User: The target is poly [ADP-ribose] polymerase from Cucujiformia.

Target sequence: MLIQEVSYILPKHWDPMNLNFQQYKLTNLPHYSSEYHRVFDLMNVGIYYNCIQGIYRVQNPTLFSKFRLKMYDFEQKGPYNILSLYHDTARENVISIAKYNFDWRYGERFMFGPGVYFSTSPQLANKHSSKTNGTFRSMFIAEVLTQNVQQVEGNVFLPDYGFDTVQCHNGETFVKYFDGEYFPSYVVDYISL

Starting minibinder sequence: MTEEQEIKLLHLSIIRQNVRNIYNQQNDSNQSMLQILKEWLKEAKKEKDKESAKKYIEHVKIKIEIGKEFMDAADKEFDAIEKEIKK

Predicted starting complex, target first:
């Protein structure tokens, strides 16, 4: 019942869900909403000129409850951060991520080991994305928990024991290795030029 | 069995399967990580890397056990709810 006891503290701005049938919901944000504009502005940083086709809020009570439990665990250990970071992927992967979260096994790069890779900007996430992902892309904006971050410059398999996160590429990339330490908050469908 | 009971049992089975699917995905990921860590331990040359691999292997084993205990507890709760619906 621990997950059930915290799941009632879902974000108040979420659209209603039929929890009897819906494991997840992708809520299409209206163009006129302030939430749409906030997410749009996050995508449109600097000189990035991709065509945005839609912005969706990911609503998954089970994944969010696990994320909240991990936040509580970090809080008991001391100060921690919640970062908004970017993960670019092929359009066909959106449903799997919305249902089951990011999965390190589906990554194509292991320079920093078997983890989920997040970029500090959508432009960097697009650049690091595999060319096999095609031109129809989906950018996730994820909430990512960090507490003990190890800075690295070369290849590593896993962080030194005690670190939850690796930061690499001159600070541009965060790598996470353990479930529940990230949540796929938004997904933006776009065309990569 | 009443129609109301049948609808409640259908809803329960959907929720139960969704929880199981998420557990299976996370357990499969942890089992894969455990295998990779065991191979890394066998091939590691530096003592620092061997020590890290051993600690991570133990950490992942604990996560697998906790996940199973959570799923077993959830299954007991689902069984209890099912029994109550069938009354």
């Amino acid at each position: 019942m621990l997950i059930q006891e915290v799941s009632y503290i879902l974000p108040k701005h979420w659209d209603p869900m039929n929890l009897n049938f819906q494991q997840y919901k992708l809520t299409n944000l209206p163009h006129y909403s302030s939430e749409y504009h906030r997410v749009f502005d996050l995508m449109n940083v600097g000189i990035y000129y991709n065509c945005i086709q839609g912005i969706y809020r990911v609503q998954n009570p089970t994944l969010f409850s696990k994320f909240r439990l991990k936040m509580y665990d970090f809080e008991q250990k001391g100060p921690y951060n919640i970062l908004s970071l970017y993960h670019d992927t092929a359009r066909e992967n959106v449903i799997s991520i919305a249902k089951y979260n990011f999965d390190w096994r589906y990554g194509e790069r292991f320079m920093f080991g078997p983890g989920v890779y997040f970029s500090t900007s959508p432009q960097l996430a697009n650049k690091h994305s595999s060319k096999t992902n095609g031109t129809f892309r989906s950018m996730f904006i994820a909430e990512v928990l960090t507490q003990n971050v190890q800075q690295v410059e070369g290849n590593v398999f896993l962080p030194d024991y005690g670190f939850d996160t690796v930061q690499c590429h001159n600070g541009e990339t965060f790598v996470k290795y353990f479930d529940g330490e990230y949540f796929p908050s938004y997904v933006v469908d776009y065309i990569s030029l | 069995m009443t129609e109301e009971q049948e609808i409640k049992l259908l809803h329960l089975s959907i929720i139960r399967q969704n929880v199981r699917n998420i557990y299976n995905q996370q357990n499969d990921s942890n089992q894969s990580m455990l295998q990779i860590l065991k191979e890394w331990l066998k091939e590691a040359k530096k003592e620092k890397d061997k020590e890290s691999a051993k600690k991570y292997i133990e950490h992942v084993k604990i996560k697998i056990e906790i996940g199973k205990e959570f799923m077993d507890a959830a299954d007991k709760e689902f069984d209890a709810i099912e029994k109550e619906i069938k009354k």

All structures and effects discussed here are computed predictions, plausible but untested by experiment. In the first round, what does the binder mutation M33→F do?

Model: It is predicted to weaken binding. M33, on the binder's first helix, rests against target W104 and P114, and with phenylalanine the binder cannot be placed reliably. A rigid ring may fit this spot less well than flexible methionine. The starting design remains the running best.

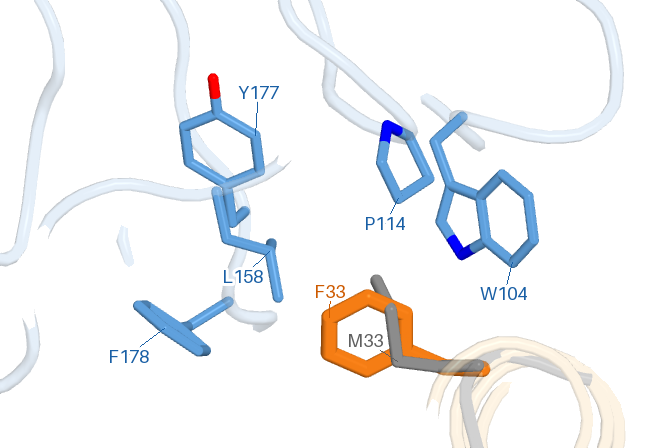
M33→F near target W104, P114 and F178, with the old side chain in gray, the new in orange and target residues in blue. Throughout, dashed lines are the polar contacts of just the one model drawn; the text follows the consensus of the predictions, so the two can differ.

User: What about M33→F/W40→Y/Y56→H?

Model: Predicted binding weakens greatly, and the pose becomes uncertain. Originally, binder W40 lies against target F157, while Y56, on the second helix, contacts target L158, P159, Y161 and F178 and hydrogen-bonds to the P159 backbone. Smaller rings may cover this hydrophobic patch poorly, though their separate effects are unknown.

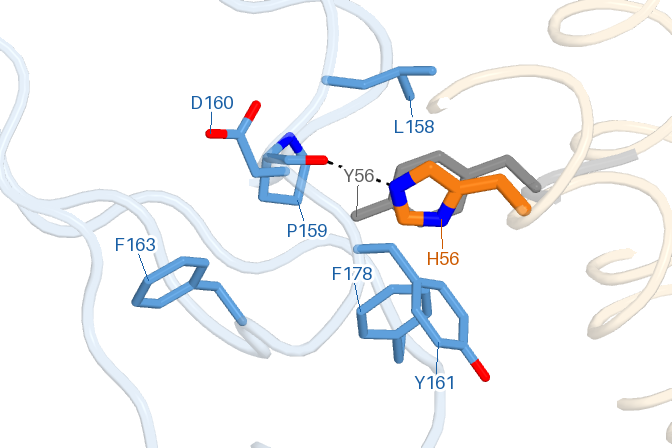
Y56→H among target L158, P159, Y161 and F178.

User: And N18→H, on the first helix?

Model: Binding is predicted to stay about the same. The asparagine touches target Q23, and histidine also reaches F21 and Q22, without evident benefit. The mutation is not kept.

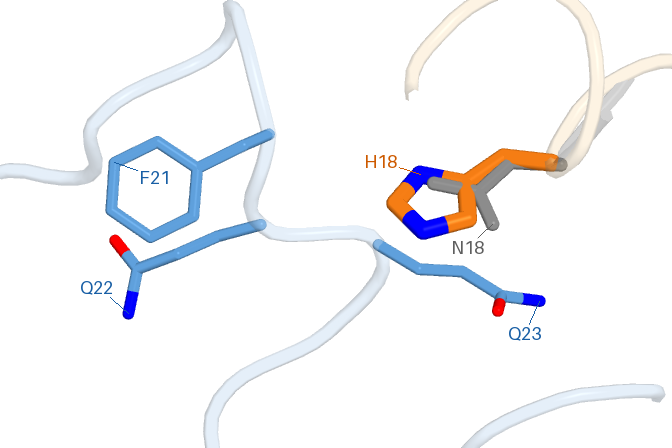
N18→H beside target F21, Q22 and Q23.

User: How does M33→V fare?

Model: It is predicted to weaken binding sharply, with no dependable pose. Short, branched valine probably cannot match methionine's reach toward target W104 and P114. Together with the phenylalanine result, this suggests that hydrophobicity alone is insufficient here.

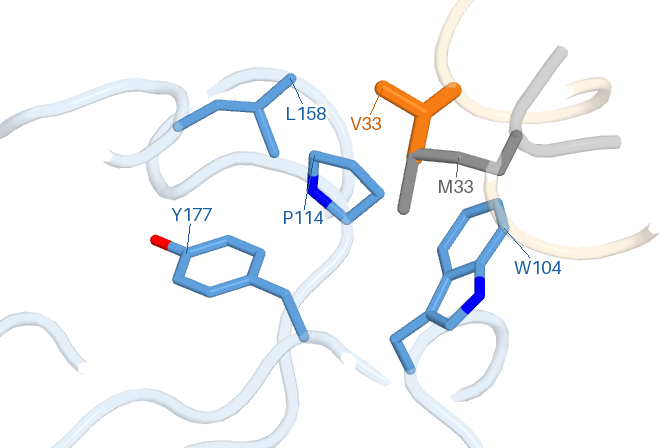
M33→V with target W104, P114, L158 and Y177.

User: What happens with S29→D?

Model: Much weaker binding is predicted. This first-helix serine hydrogen-bonds to target W104, whereas the variant has no clear placement. A negative charge near target D103 and D179 could be repelled.

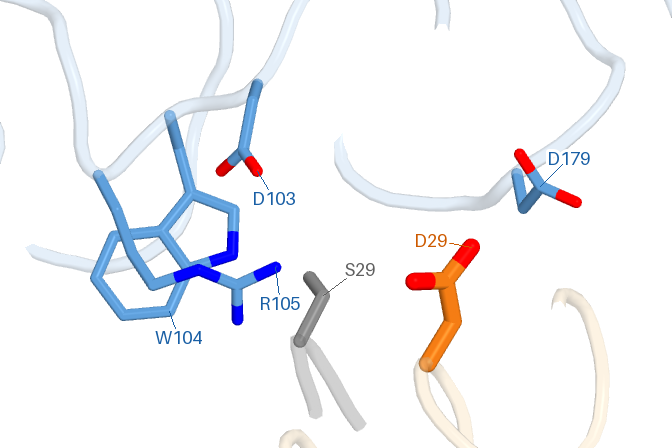
S29→D near target D103, W104, R105 and D179.

User: And Q25→S, one helical turn earlier?

Model: This is predicted to strengthen binding, and it becomes the running best. Glutamine lay against target Y100 and hydrogen-bonded to D103; serine instead contacts and hydrogen-bonds to target K66. The binder shifts, bringing its I14, I22 and S29 against target N20, S65 and D179, respectively, while its H11 leaves target N20 and F21. The smaller side chain may permit this new seating.

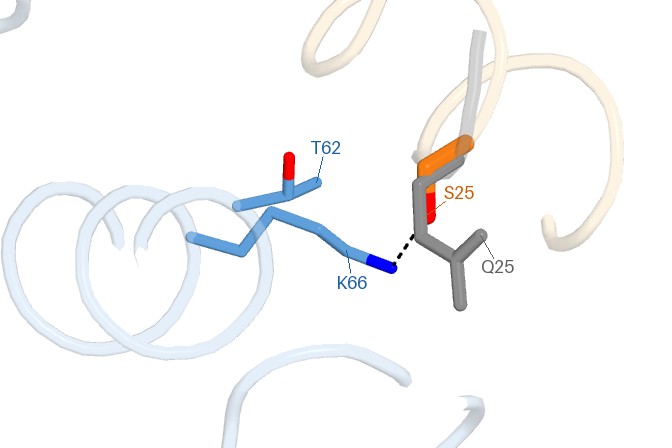
Q25→S with target T62 and K66, the old binder overlaid on the new pose.

User: With S25 in place, what does F78→L do?

Model: It weakens predicted binding substantially. In the running best, F78 on the second helix leans on target I3. Leucine makes no lasting contact, and the binder moves, losing the hydrogen bond from its S25 to target K66. The larger ring may help anchor this end.

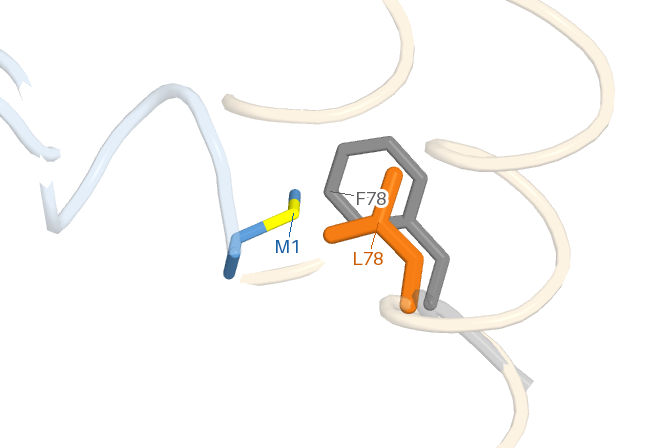
F78→L with target M1, the old binder overlaid on the new pose.

User: What about N21→Q?

Model: Binding is expected to weaken greatly. N21, on the first helix, only grazes target T62, and glutamine just brushes target Q23 and Y100. The pose changes, separating binder I22 from target S65 and binder M33 from target F178, which may matter more than the local exchange.

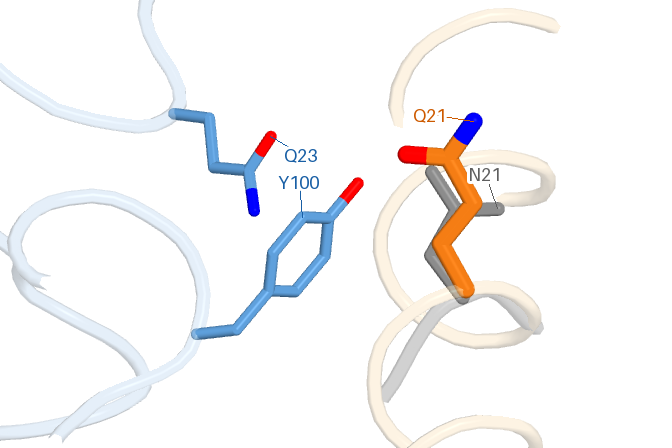
N21→Q with target Q23 and Y100, the old binder overlaid on the new pose.

User: How does V19→P turn out?

Model: The prediction is for far weaker binding. Valine contacts target I3, while proline holds no steady contact, and the shifted binder loses its S25 hydrogen bond to target K66. Proline lacks a backbone amide hydrogen and probably distorts the first helix.

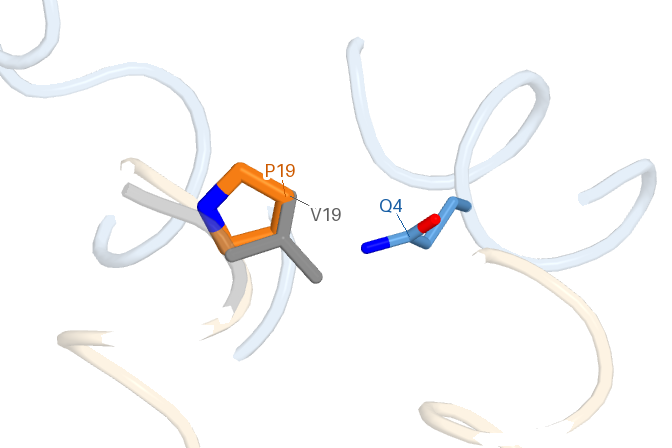
V19→P with target Q4, the old binder overlaid on the new pose.

User: And S25→Y/M33→V/W40→I together?

Model: They are predicted to weaken binding severely, leaving the placement unresolved. In the running best, binder S25 meets target K66, M33 meets target F178, and W40 covers target F157 and L158. Crowding at 25 and lost reach at 33 and 40 are both plausible, but this round cannot separate them.

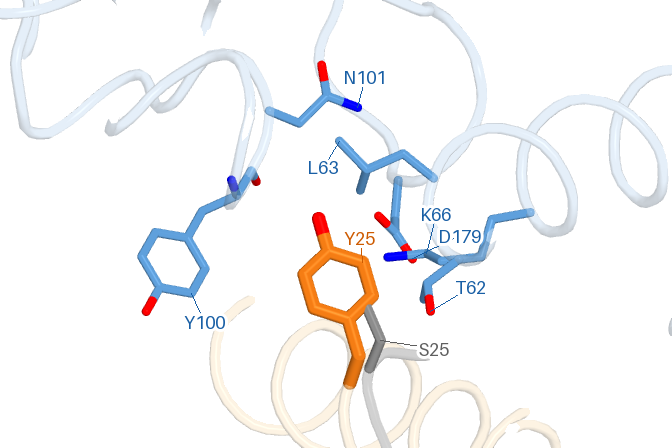
S25→Y near target T62, K66 and Y100, the variant overlaid on the earlier pose.

User: What does N21→T do?

Model: Predicted binding weakens steeply, and no trustworthy pose emerges. Threonine is a relatively poor helix former, but that would not account for the glutamine result. The asparagine's faint contact with target T62 explains neither loss.

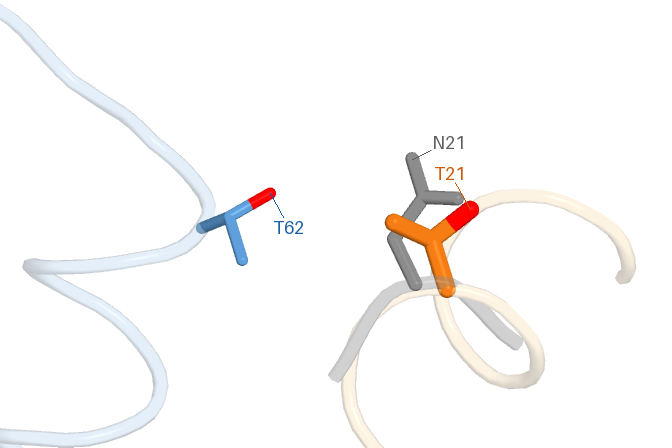
N21→T beside target T62.

User: What about A74→P, on the second helix?

Model: It is predicted to weaken binding markedly. Alanine lightly touches target I3, and proline keeps no stable contact. The binder shifts, its I22 and S25 leaving target S65 and K66. A disturbed helix seems a likelier cause than the loss of that light touch.

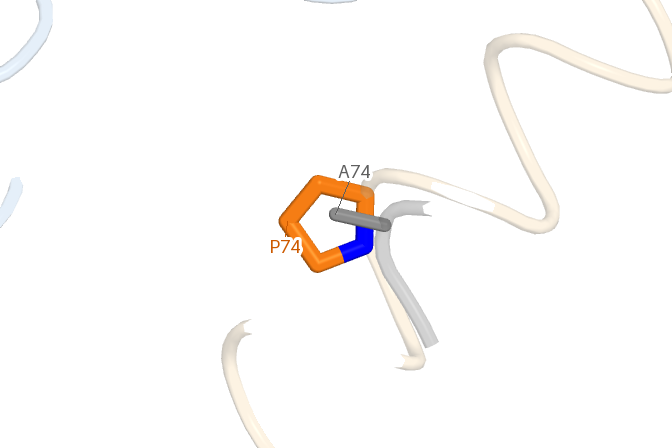
A74→P, with the old binder overlaid on the new pose and no target residue near enough to draw.

User: And N21→Y?

Model: Here too, modelled binding is much weaker. The ring might crowd the area around target T62, which asparagine merely skims, but the pose is too uncertain to tell. Three quite different replacements all fare poorly, for reasons the contacts leave open.

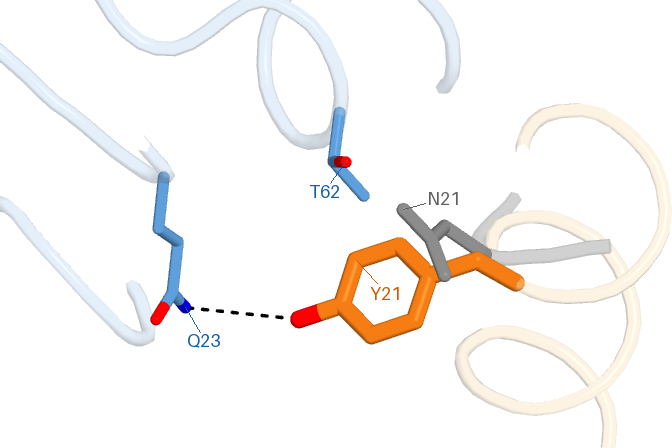
N21→Y near target Q23 and T62.

User: How does S29→N/I36→L/A74→G compare with the running best?

Model: The combination is predicted to weaken binding. Binder position 29 trades its hydrogen bond with target D179 for bonds with D103 and W104. Leucine at 36 keeps target W104 and P114 but loses F157, and glycine at 74 gives up the slight contact with target I3. The pose also shifts, parting binder S25 from target K66. The new hydrogen bonds apparently do not compensate, though no single mutation can be blamed.

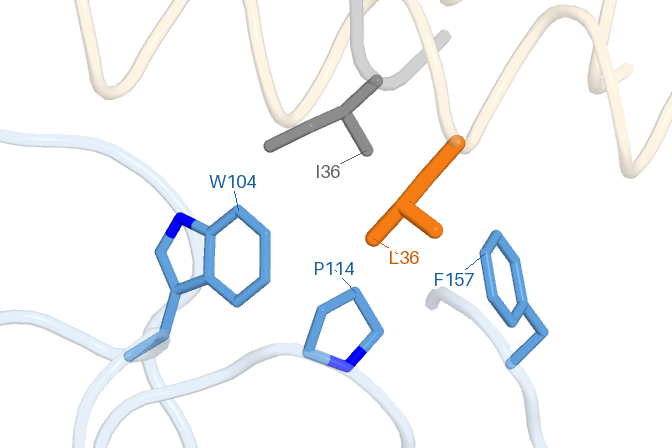
I36→L with target W104, P114 and F157.

User: What does N18→H do now that the binder carries S25?

Model: It is predicted to strengthen binding greatly, and joins S25 in the running best. In this pose, asparagine scarcely reaches target L19, whereas histidine rests on target P61 and hydrogen-bonds to S65. Its ring offers both a flat surface and polar nitrogens. The same mutation made no real difference earlier, so the shift accompanying Q25→S seems to have brought suitable partners within reach.

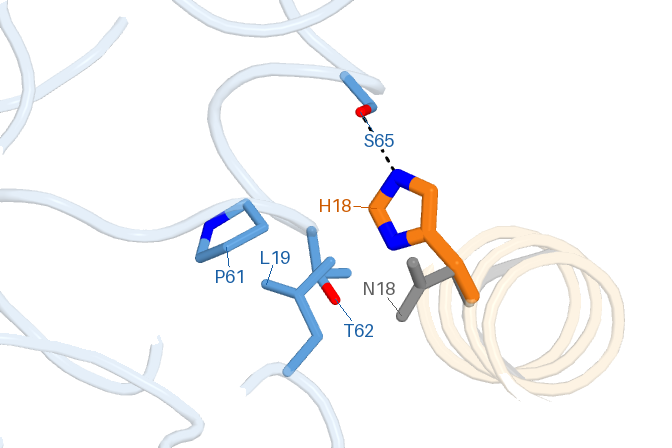
N18→H among target L19, P61, T62 and S65.

User: What about adding I22→V/Y56→W/I66→R?

Model: Predicted binding strengthens, and all three are carried forward. Valine at 22 keeps target S65 and adds T62. Tryptophan at 56 retains target Y161, F178 and the hydrogen bond to the P159 backbone; it loses L158 and the D160 backbone bond but settles against D160 and F163. Position 66, on the second helix, has no steady target contact before or after. A better fit at 22 or 56 is plausible, but no mutation is tested alone.

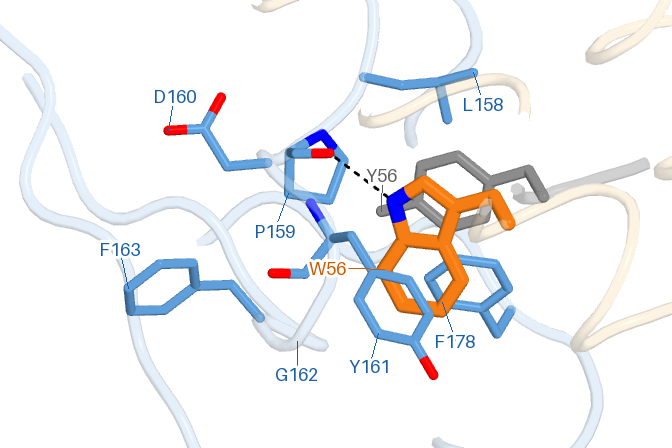
Y56→W among target P159, D160, Y161, F163 and F178.

User: Which design is best overall, and what does this target want from a binder?

Model: The best carries N18→H/I22→V/Q25→S/Y56→W/I66→R and is predicted to bind far more strongly than the start, with a confidently modelled interface.

Final sequence: MTEEQEIKLLHLSIIRQHVRNVYNSQNDSNQSMLQILKEWLKEAKKEKDKESAKKWIEHVKIKIERGKEFMDAADKEFDAIEKEIKK

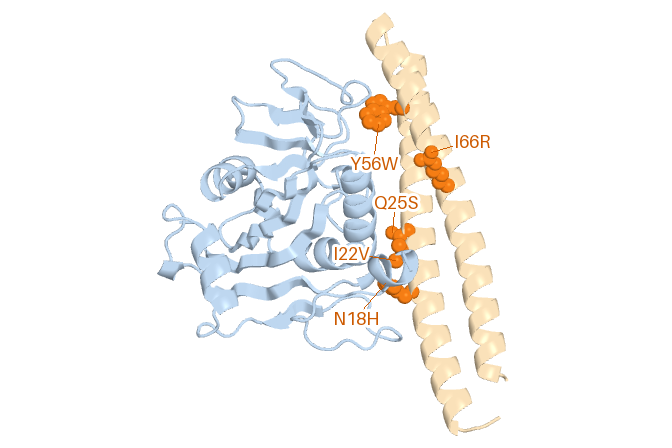
The whole final complex, with the target in pale blue, the binder in pale orange and side chains that differ from the start as orange spheres.

Along the binder's first helix, the predictions favor a small hydrogen-bonding serine at 25 facing target K66 and, with it, histidine at 18 against target P61 and S65. Between them, a branched hydrophobic residue at 22 meets target S65. They also favor keeping asparagine at 21 and serine at 29, the latter hydrogen-bonded to target D179.

Farther along, the preferred surface is hydrophobic: flexible methionine at 33 against target Y177 and F178, isoleucine at 36 against W104, P114 and F157, and tryptophan at 40 over F157 and L158. On the second helix, a large aromatic at 56 suits target Y161, F163 and F178, and phenylalanine is preferred to leucine at 78. The evidence for 22, 36, 40 and 56 comes only from combined mutations.

The predictions argue against proline within either helix, a negative charge at 29, and valine or phenylalanine at 33. They also disfavor changes that pull the binder away from target S65 and K66, even when the mutated residue itself makes little contact.